The B5 domain of the phenylalanine--tRNA ligase beta subunit from Cupriavidus pinatubonensis posed a problem of mixed chemistry. Its site, formed by helices and a short loop, set aliphatic and aromatic side chains among glutamates and arginines. A binder had to cover greasy surface without stranding charged or polar groups away from water.

Target sequence: PQRRPVSLRLARAERVLGIELSSAVVADVFQRLQLPFTRSQGADGEVFEVTPPSYRFDIEIEEDLIEEVARIYGFERIAA

Starting binder, a 120-residue nanobody: QVQLVESGGGMVQPGGSLRLSCAASGFTFSDSAMSWVRRAPGKGPEWVSSIFAGGGNTLYADSVKGRFTISRDNAKNTLYLQMNSLKPEDTALYYCAKNSPNPEEGFSDWGQGTQVTVSS

In silico complex, binder last:
Amino acid sequence: PQRRPVSLRLARAERVLGIELSSAVVADVFQRLQLPFTRSQGADGEVFEVTPPSYRFDIEIEEDLIEEVARIYGFERIAA
Amino acid sequence: QVQLVESGGGMVQPGGSLRLSCAASGFTFSDSAMSWVRRAPGKGPEWVSSIFAGGGNTLYADSVKGRFTISRDNAKNTLYLQMNSLKPEDTALYYCAKNSPNPEEGFSDWGQGTQVTVSS
């Protein structure tokens, strides 16, 4: 069974992390993690709607998606 | 103007612990990702750990994962590094660093560093 989508607001992710993020960067992270998503424009900018696979029960709220972005992108860019 | 002042370094035996602090001023601390970077004798800078602006997301170098804990107190404009199970290879000058908002630009500001020496 397919799970309900979890939203990630790009501007909020940037504020929580304190780093600039492009739509392309976030999309790349979700593609590499095999997390299906769509994009749309909300009131405060771009929103990703992510449908986690059923085995990813660790992804339930926006903060979980922000953590995945931080883990993948942050490690590759900040750690270098 | 950005100021970063580290403290808490010292000499400790292998297996010991130290807690480093970094007092920050001159910028909105709570909006910035922060990092610890160390420089061992004769070596270039080595990234140790980072913490994102909100405090809920952290990254560690493999060499310190499980032993070091980065944290921040945004109300006190202070960054911390709890170092446990210290090894001689952790001997280095430890710097507090402010991350640029653009990760590709690296670190925008550095402190003077605090010396950590781990030896028998």

All structures and outcomes were computed, not measured, with each effect drawn from a comparison of predicted interfaces. Numbering is sequential along each chain and follows no antibody scheme.

## Trial 1: G54->T

Binder G54, in CDR2, shared a backbone hydrogen bond with target V16. Versus the starting design, G54->T was predicted to bind better, and it became the working design. Threonine kept that bond, packed against V16 and hydrogen-bonded to its backbone through the side chain, probably steadying the loop. Binder A53 also gained a backbone bond to target V16, and binder N57 a hydrogen bond to target E67.

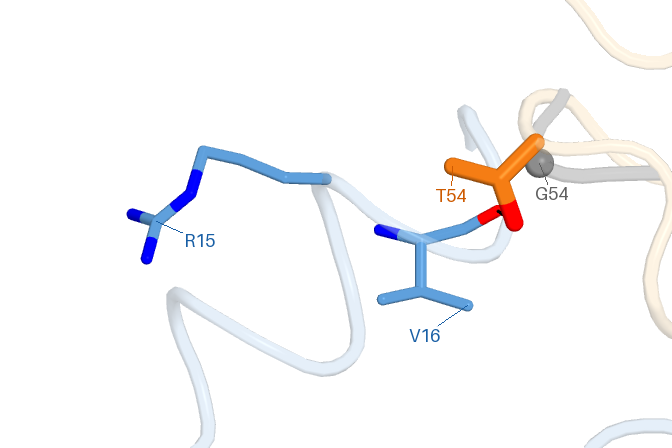
G54->T, with the old residue in gray, the new side chain in orange and target R15 and V16 in blue. These views use one predicted model apiece and draw its polar contacts as dashes; the text follows the consensus of the predictions, so the two can differ.

## Trial 2: A53->E

Binder A53, also in CDR2, paired its backbone with those of target V16 and L17. The predicted consequence of A53->E was greatly weakened binding. The variant could not be placed reliably, perhaps because such close backbone pairing left little room for glutamate.

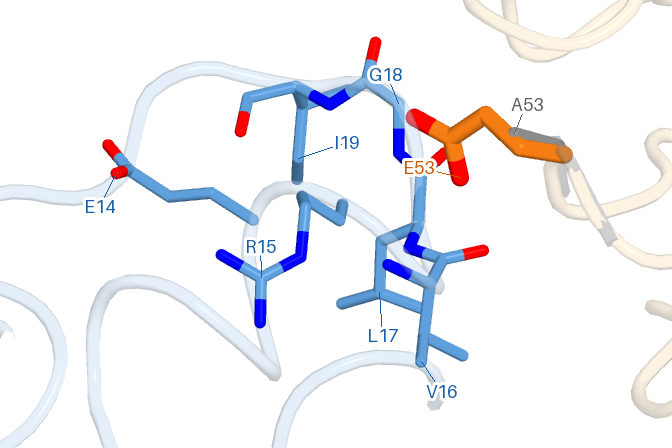
A53->E, laid onto the earlier design's pose beside target E14 through I19.

## Trial 3: T54->A

T54->A removed the hydroxyl that bonded to the backbone of target V16. Modelled binding was down against the working design. Alanine retained the packing and backbone pairing, so the missing hydroxyl bond was the likely cost. Gains elsewhere, including a salt bridge from binder E104 to target R77, did not compensate.

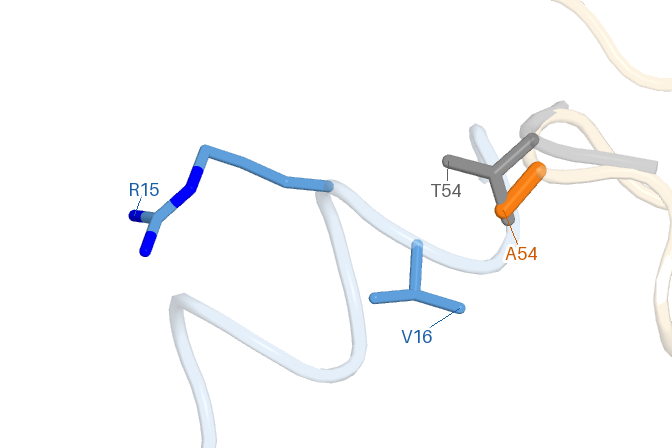
T54->A beside target R15 and V16.

## Trial 4: A53->K

A53->K put a positive charge where the binder paired with target V16 and L17. Predicted binding went down sharply, and no dependable pose emerged. With both charges faring badly, size seemed a likelier cause than the sign of the charge.

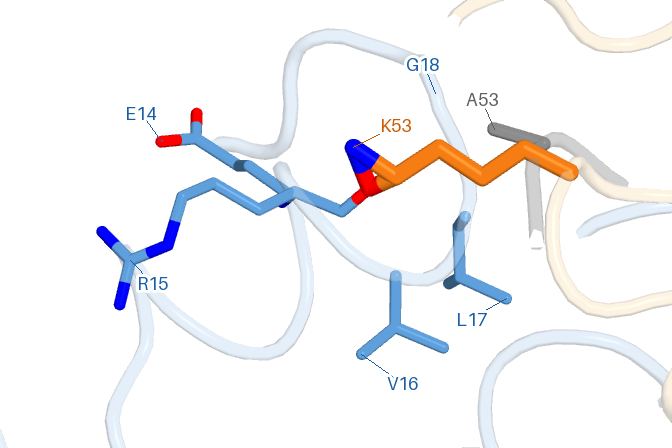
A53->K beside target E14 through G18.

## Trial 5: N57->F

The binder was altered by N57->F, replacing a CDR2 amide that touched target L17 and A70 and hydrogen-bonded to E67. Its predicted grip loosened. The pose was uncertain, but a phenyl ring cannot donate that hydrogen bond, which may explain the loss.

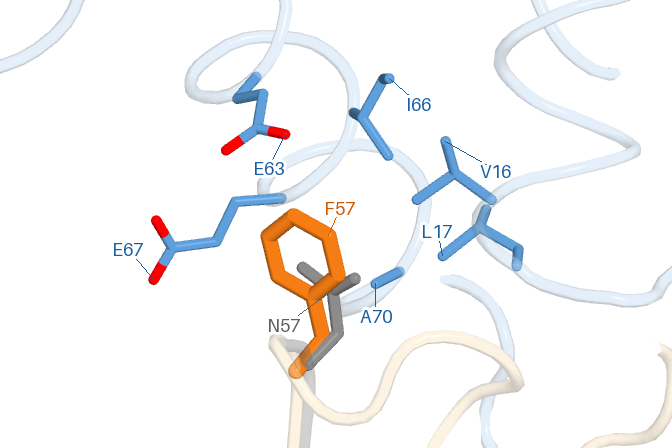
N57->F among target L17, I66, E67 and A70.

## Trial 6: A53->R

A53->R brought arginine to the backbone pairing with target V16 and L17. Expected affinity was much reduced. No trustworthy arrangement was found, consistent again with a long side chain crowding the site.

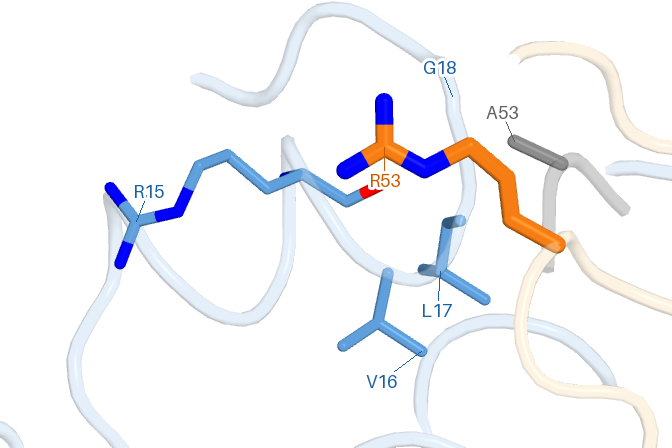
A53->R beside target R15 through G18.

## Trial 7: F52->Y

Binder F52, in CDR2, lay against target L17, A70 and I78. Versus the working design, F52->Y was predicted to bind far worse. Its placement was unresolved, though the added hydroxyl plausibly found neither space nor a partner among those nonpolar residues.

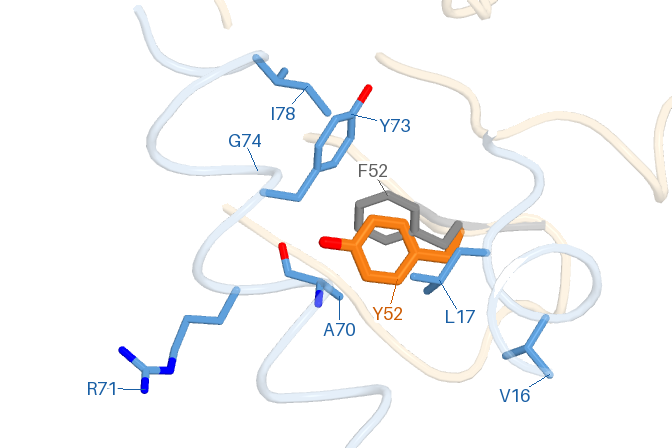
F52->Y, laid onto the earlier design's pose near target L17, A70 and I78.

## Trial 8: A53->M

A53->M placed a long, uncharged side chain at the pairing with target V16 and L17. The computed consequence was severely weakened binding, with no credible pose. Charge alone therefore could not explain the losses at this position, and bulk was the simplest shared cause.

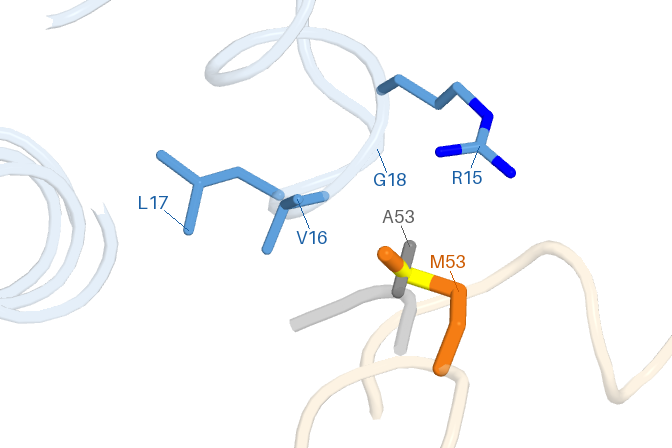
A53->M beside target R15 through G18.

## Trial 9: P103->D

Binder P103, in CDR3, rested on target Y73 and R77. With P103->D, predicted binding was far below that of the working design. The geometry remained uncertain. Despite the nearby arginine, aspartate may have been a poor replacement for proline's nonpolar surface.

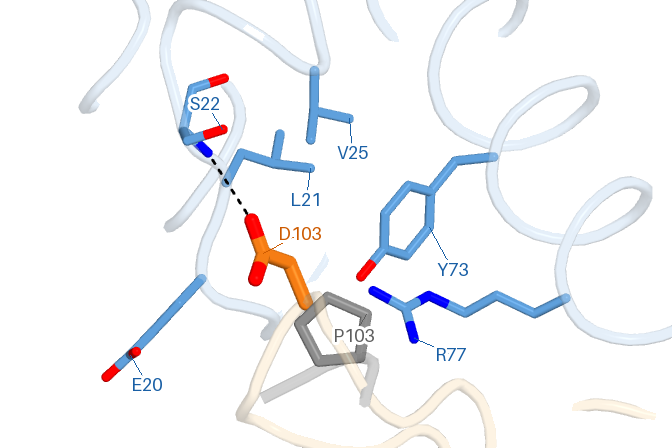
P103->D near target E20, Y73 and R77.

## Trial 10: N102->S

Binder N102, in CDR3, only grazed target E20. After N102->S, modelled binding went down. Serine brushed E20 just as lightly, and binder P103 gained contact with target I19, so the contacts did not explain the decline.

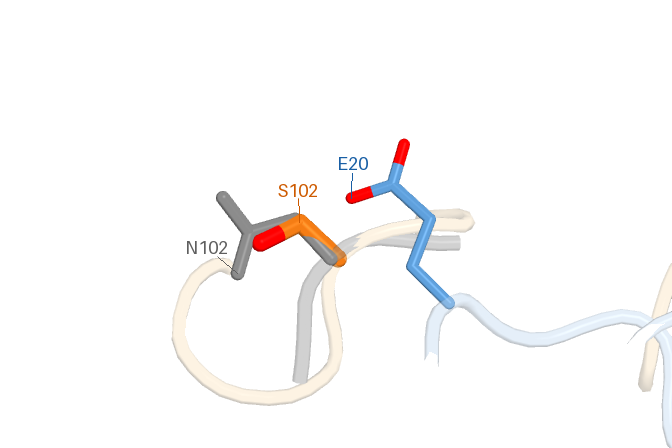
N102->S beside target E20.

## Trial 11: P101->Y

The binder was altered by P101->Y, at a CDR3 position whose backbone bonded to that of target E20. Its predicted grip tightened greatly, and the edit joined T54 in the working design. Tyrosine preserved the bond and spread over target G18, I19 and E20, coverage that probably drove the gain. Binder P103 also reached target I19, and binder E104 formed a salt bridge with target R77.

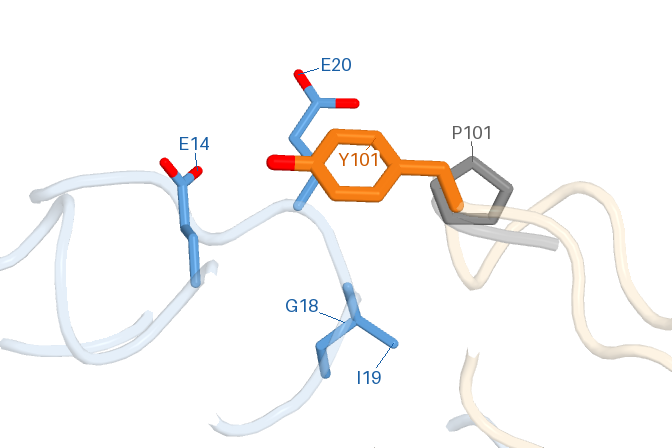
P101->Y beside target G18, I19 and E20.

## Trial 12: F52->M

Binder F52 now contacted target L17, I19, A70 and I78. Predicted affinity after F52->M was greatly reduced. Methionine reached only L17 and I78, suggesting that a flexible hydrophobic chain could not fill the space as the broad ring had.

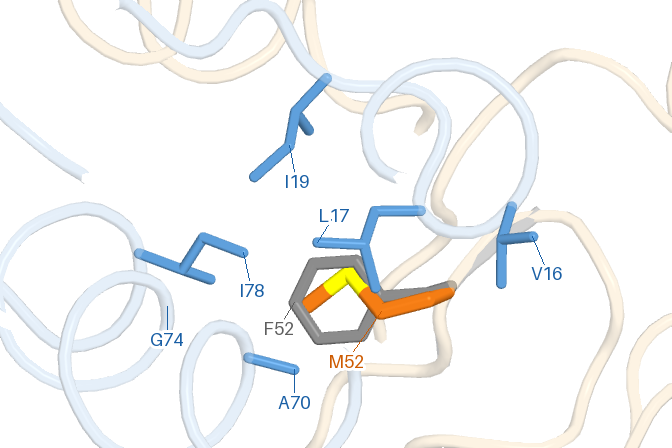
F52->M among target L17, I19, A70 and I78.

## Trial 13: P103->I

Binder P103 sat against target I19, Y73 and R77. Versus the working design, P103->I was predicted to bind better, and it was carried forward. Isoleucine held those contacts and added target I78, while binder E104 gained packing and a hydrogen bond with target Y73. The fuller packing apparently outweighed losing binder A53's bond to target V16 and binder N57's contact with target A70.

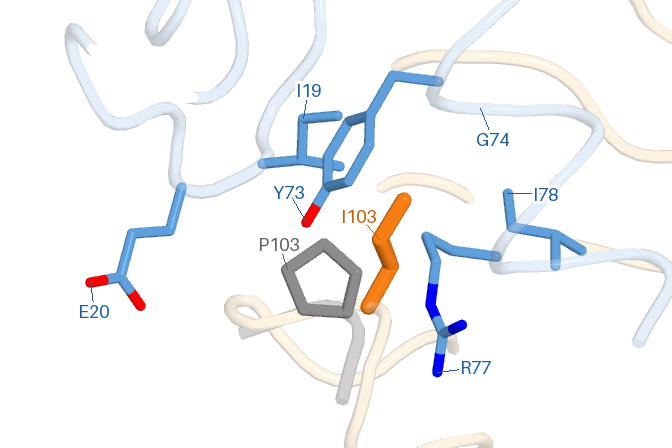
P103->I among target I19, Y73, R77 and I78.

## Trial 14: L59->Y

Binder L59, in CDR2, leaned on target G74 and F75. The modelled consequence of L59->Y was much weaker binding. Tyrosine touched target A70, R71 and F75 and bonded to the backbones of A70 and R71. However, binder N57 lost its hold on target L17 and E67, and binder E104 its packing against target Y73. The larger ring seemed to win contacts by disturbing others.

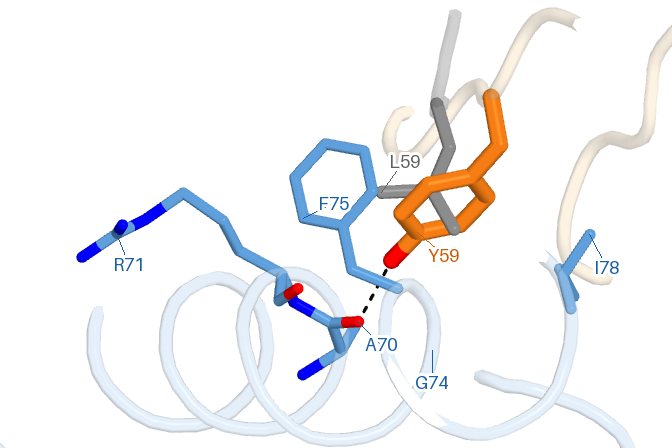
L59->Y near target A70, R71, G74 and F75.

## Trial 15: Y101->K

Binder Y101 covered target G18, I19 and E20. With Y101->K, computed binding was down against the working design. Lysine kept the backbone bond and packing at E20 but made no salt bridge, and leaving G18 and I19 uncovered was the probable cost.

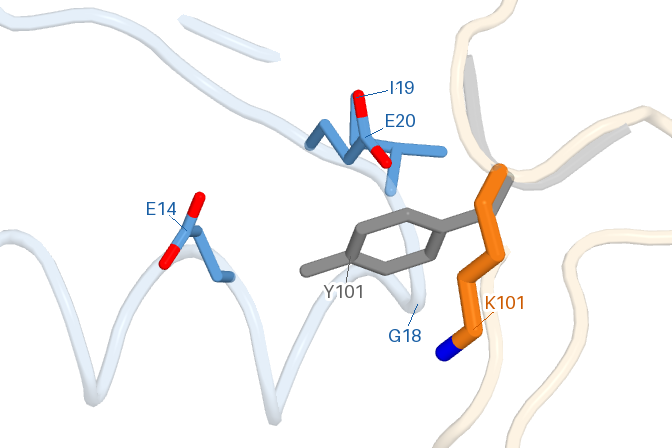
Y101->K near target E14, G18, I19 and E20.

## Trial 16: Y101->P

Y101->P restored the starting residue in place of the ring lying across target G18, I19 and E20. Predicted binding fell steeply. Proline, like lysine, held only E20, supporting the inference that wider coverage mattered. Binder E104 also lost its packing against target Y73, which may have deepened the drop.

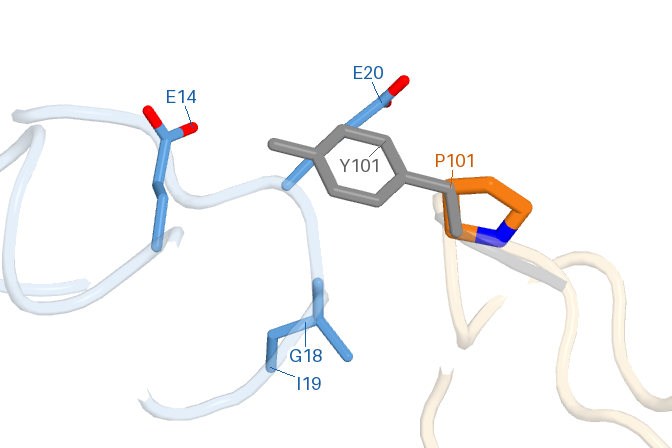
Y101->P near target E14, G18, I19 and E20.

## Trial 17: S50->Q

The binder was altered by S50->Q, lengthening a CDR2 side chain that touched target I78. Its predicted grip loosened greatly. Glutamine merely skimmed target Y73, binder F52 lost target I78, and the binder's framework W47 came away from target F75 and A79. The longer chain probably wedged this patch apart.

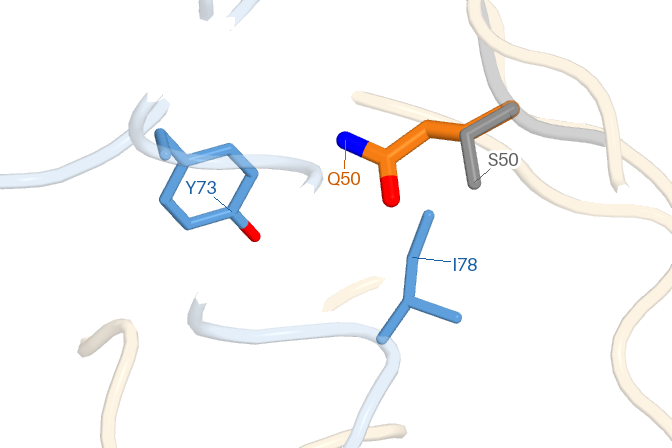
S50->Q beside target Y73 and I78.

## The resulting design

The best design overall came from trial 13 and combined G54->T, P101->Y and P103->I. It was predicted to bind far better than the start, with a confidently modelled interface.

Final sequence: QVQLVESGGGMVQPGGSLRLSCAASGFTFSDSAMSWVRRAPGKGPEWVSSIFATGGNTLYADSVKGRFTISRDNAKNTLYLQMNSLKPEDTALYYCAKNSYNIEEGFSDWGQGTQVTVSS

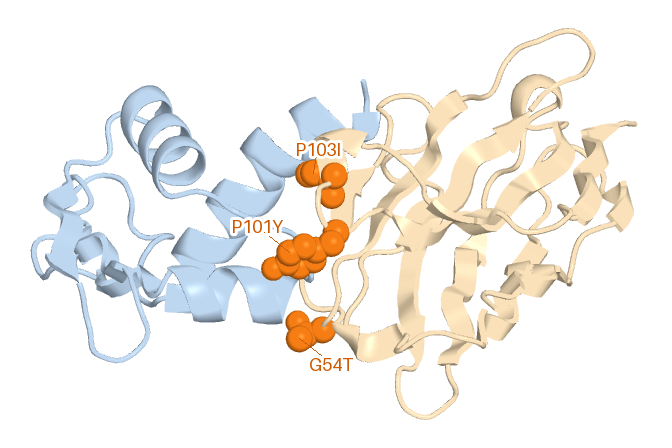
The final complex, with the target in pale blue, the binder in pale orange and the side chains that differ from the start as orange spheres.

## What the target wanted

The predictions favored closely fitted nonpolar packing around target L17, I19 and I78. Binder position 52 did best with phenylalanine, and position 103 with a branched hydrophobe. Beside them, a small S50 appeared to let binder W47 reach target F75 and A79, while binder L59 covered target G74 and F75.

Along target V16 through E20, the predictions favored backbone pairing reinforced by side chains: a small hydroxyl-bearing residue at binder position 54, a compact alanine at 53 and an aromatic ring at 101. They also favored keeping binder N57 as a donor to target E67 and, for unclear reasons, binder N102. Binder W47 and E104 made contacts but were never varied.

The edits to avoid, by these predictions, were long side chains at binder positions 50 and 53, aromatic rings at 57 and 59, tyrosine or methionine at 52, lysine or proline at 101, and aspartate at 103. Charges placed near opposite target charges did not help, and the favored edits extended packing while keeping the edited residue's existing contacts.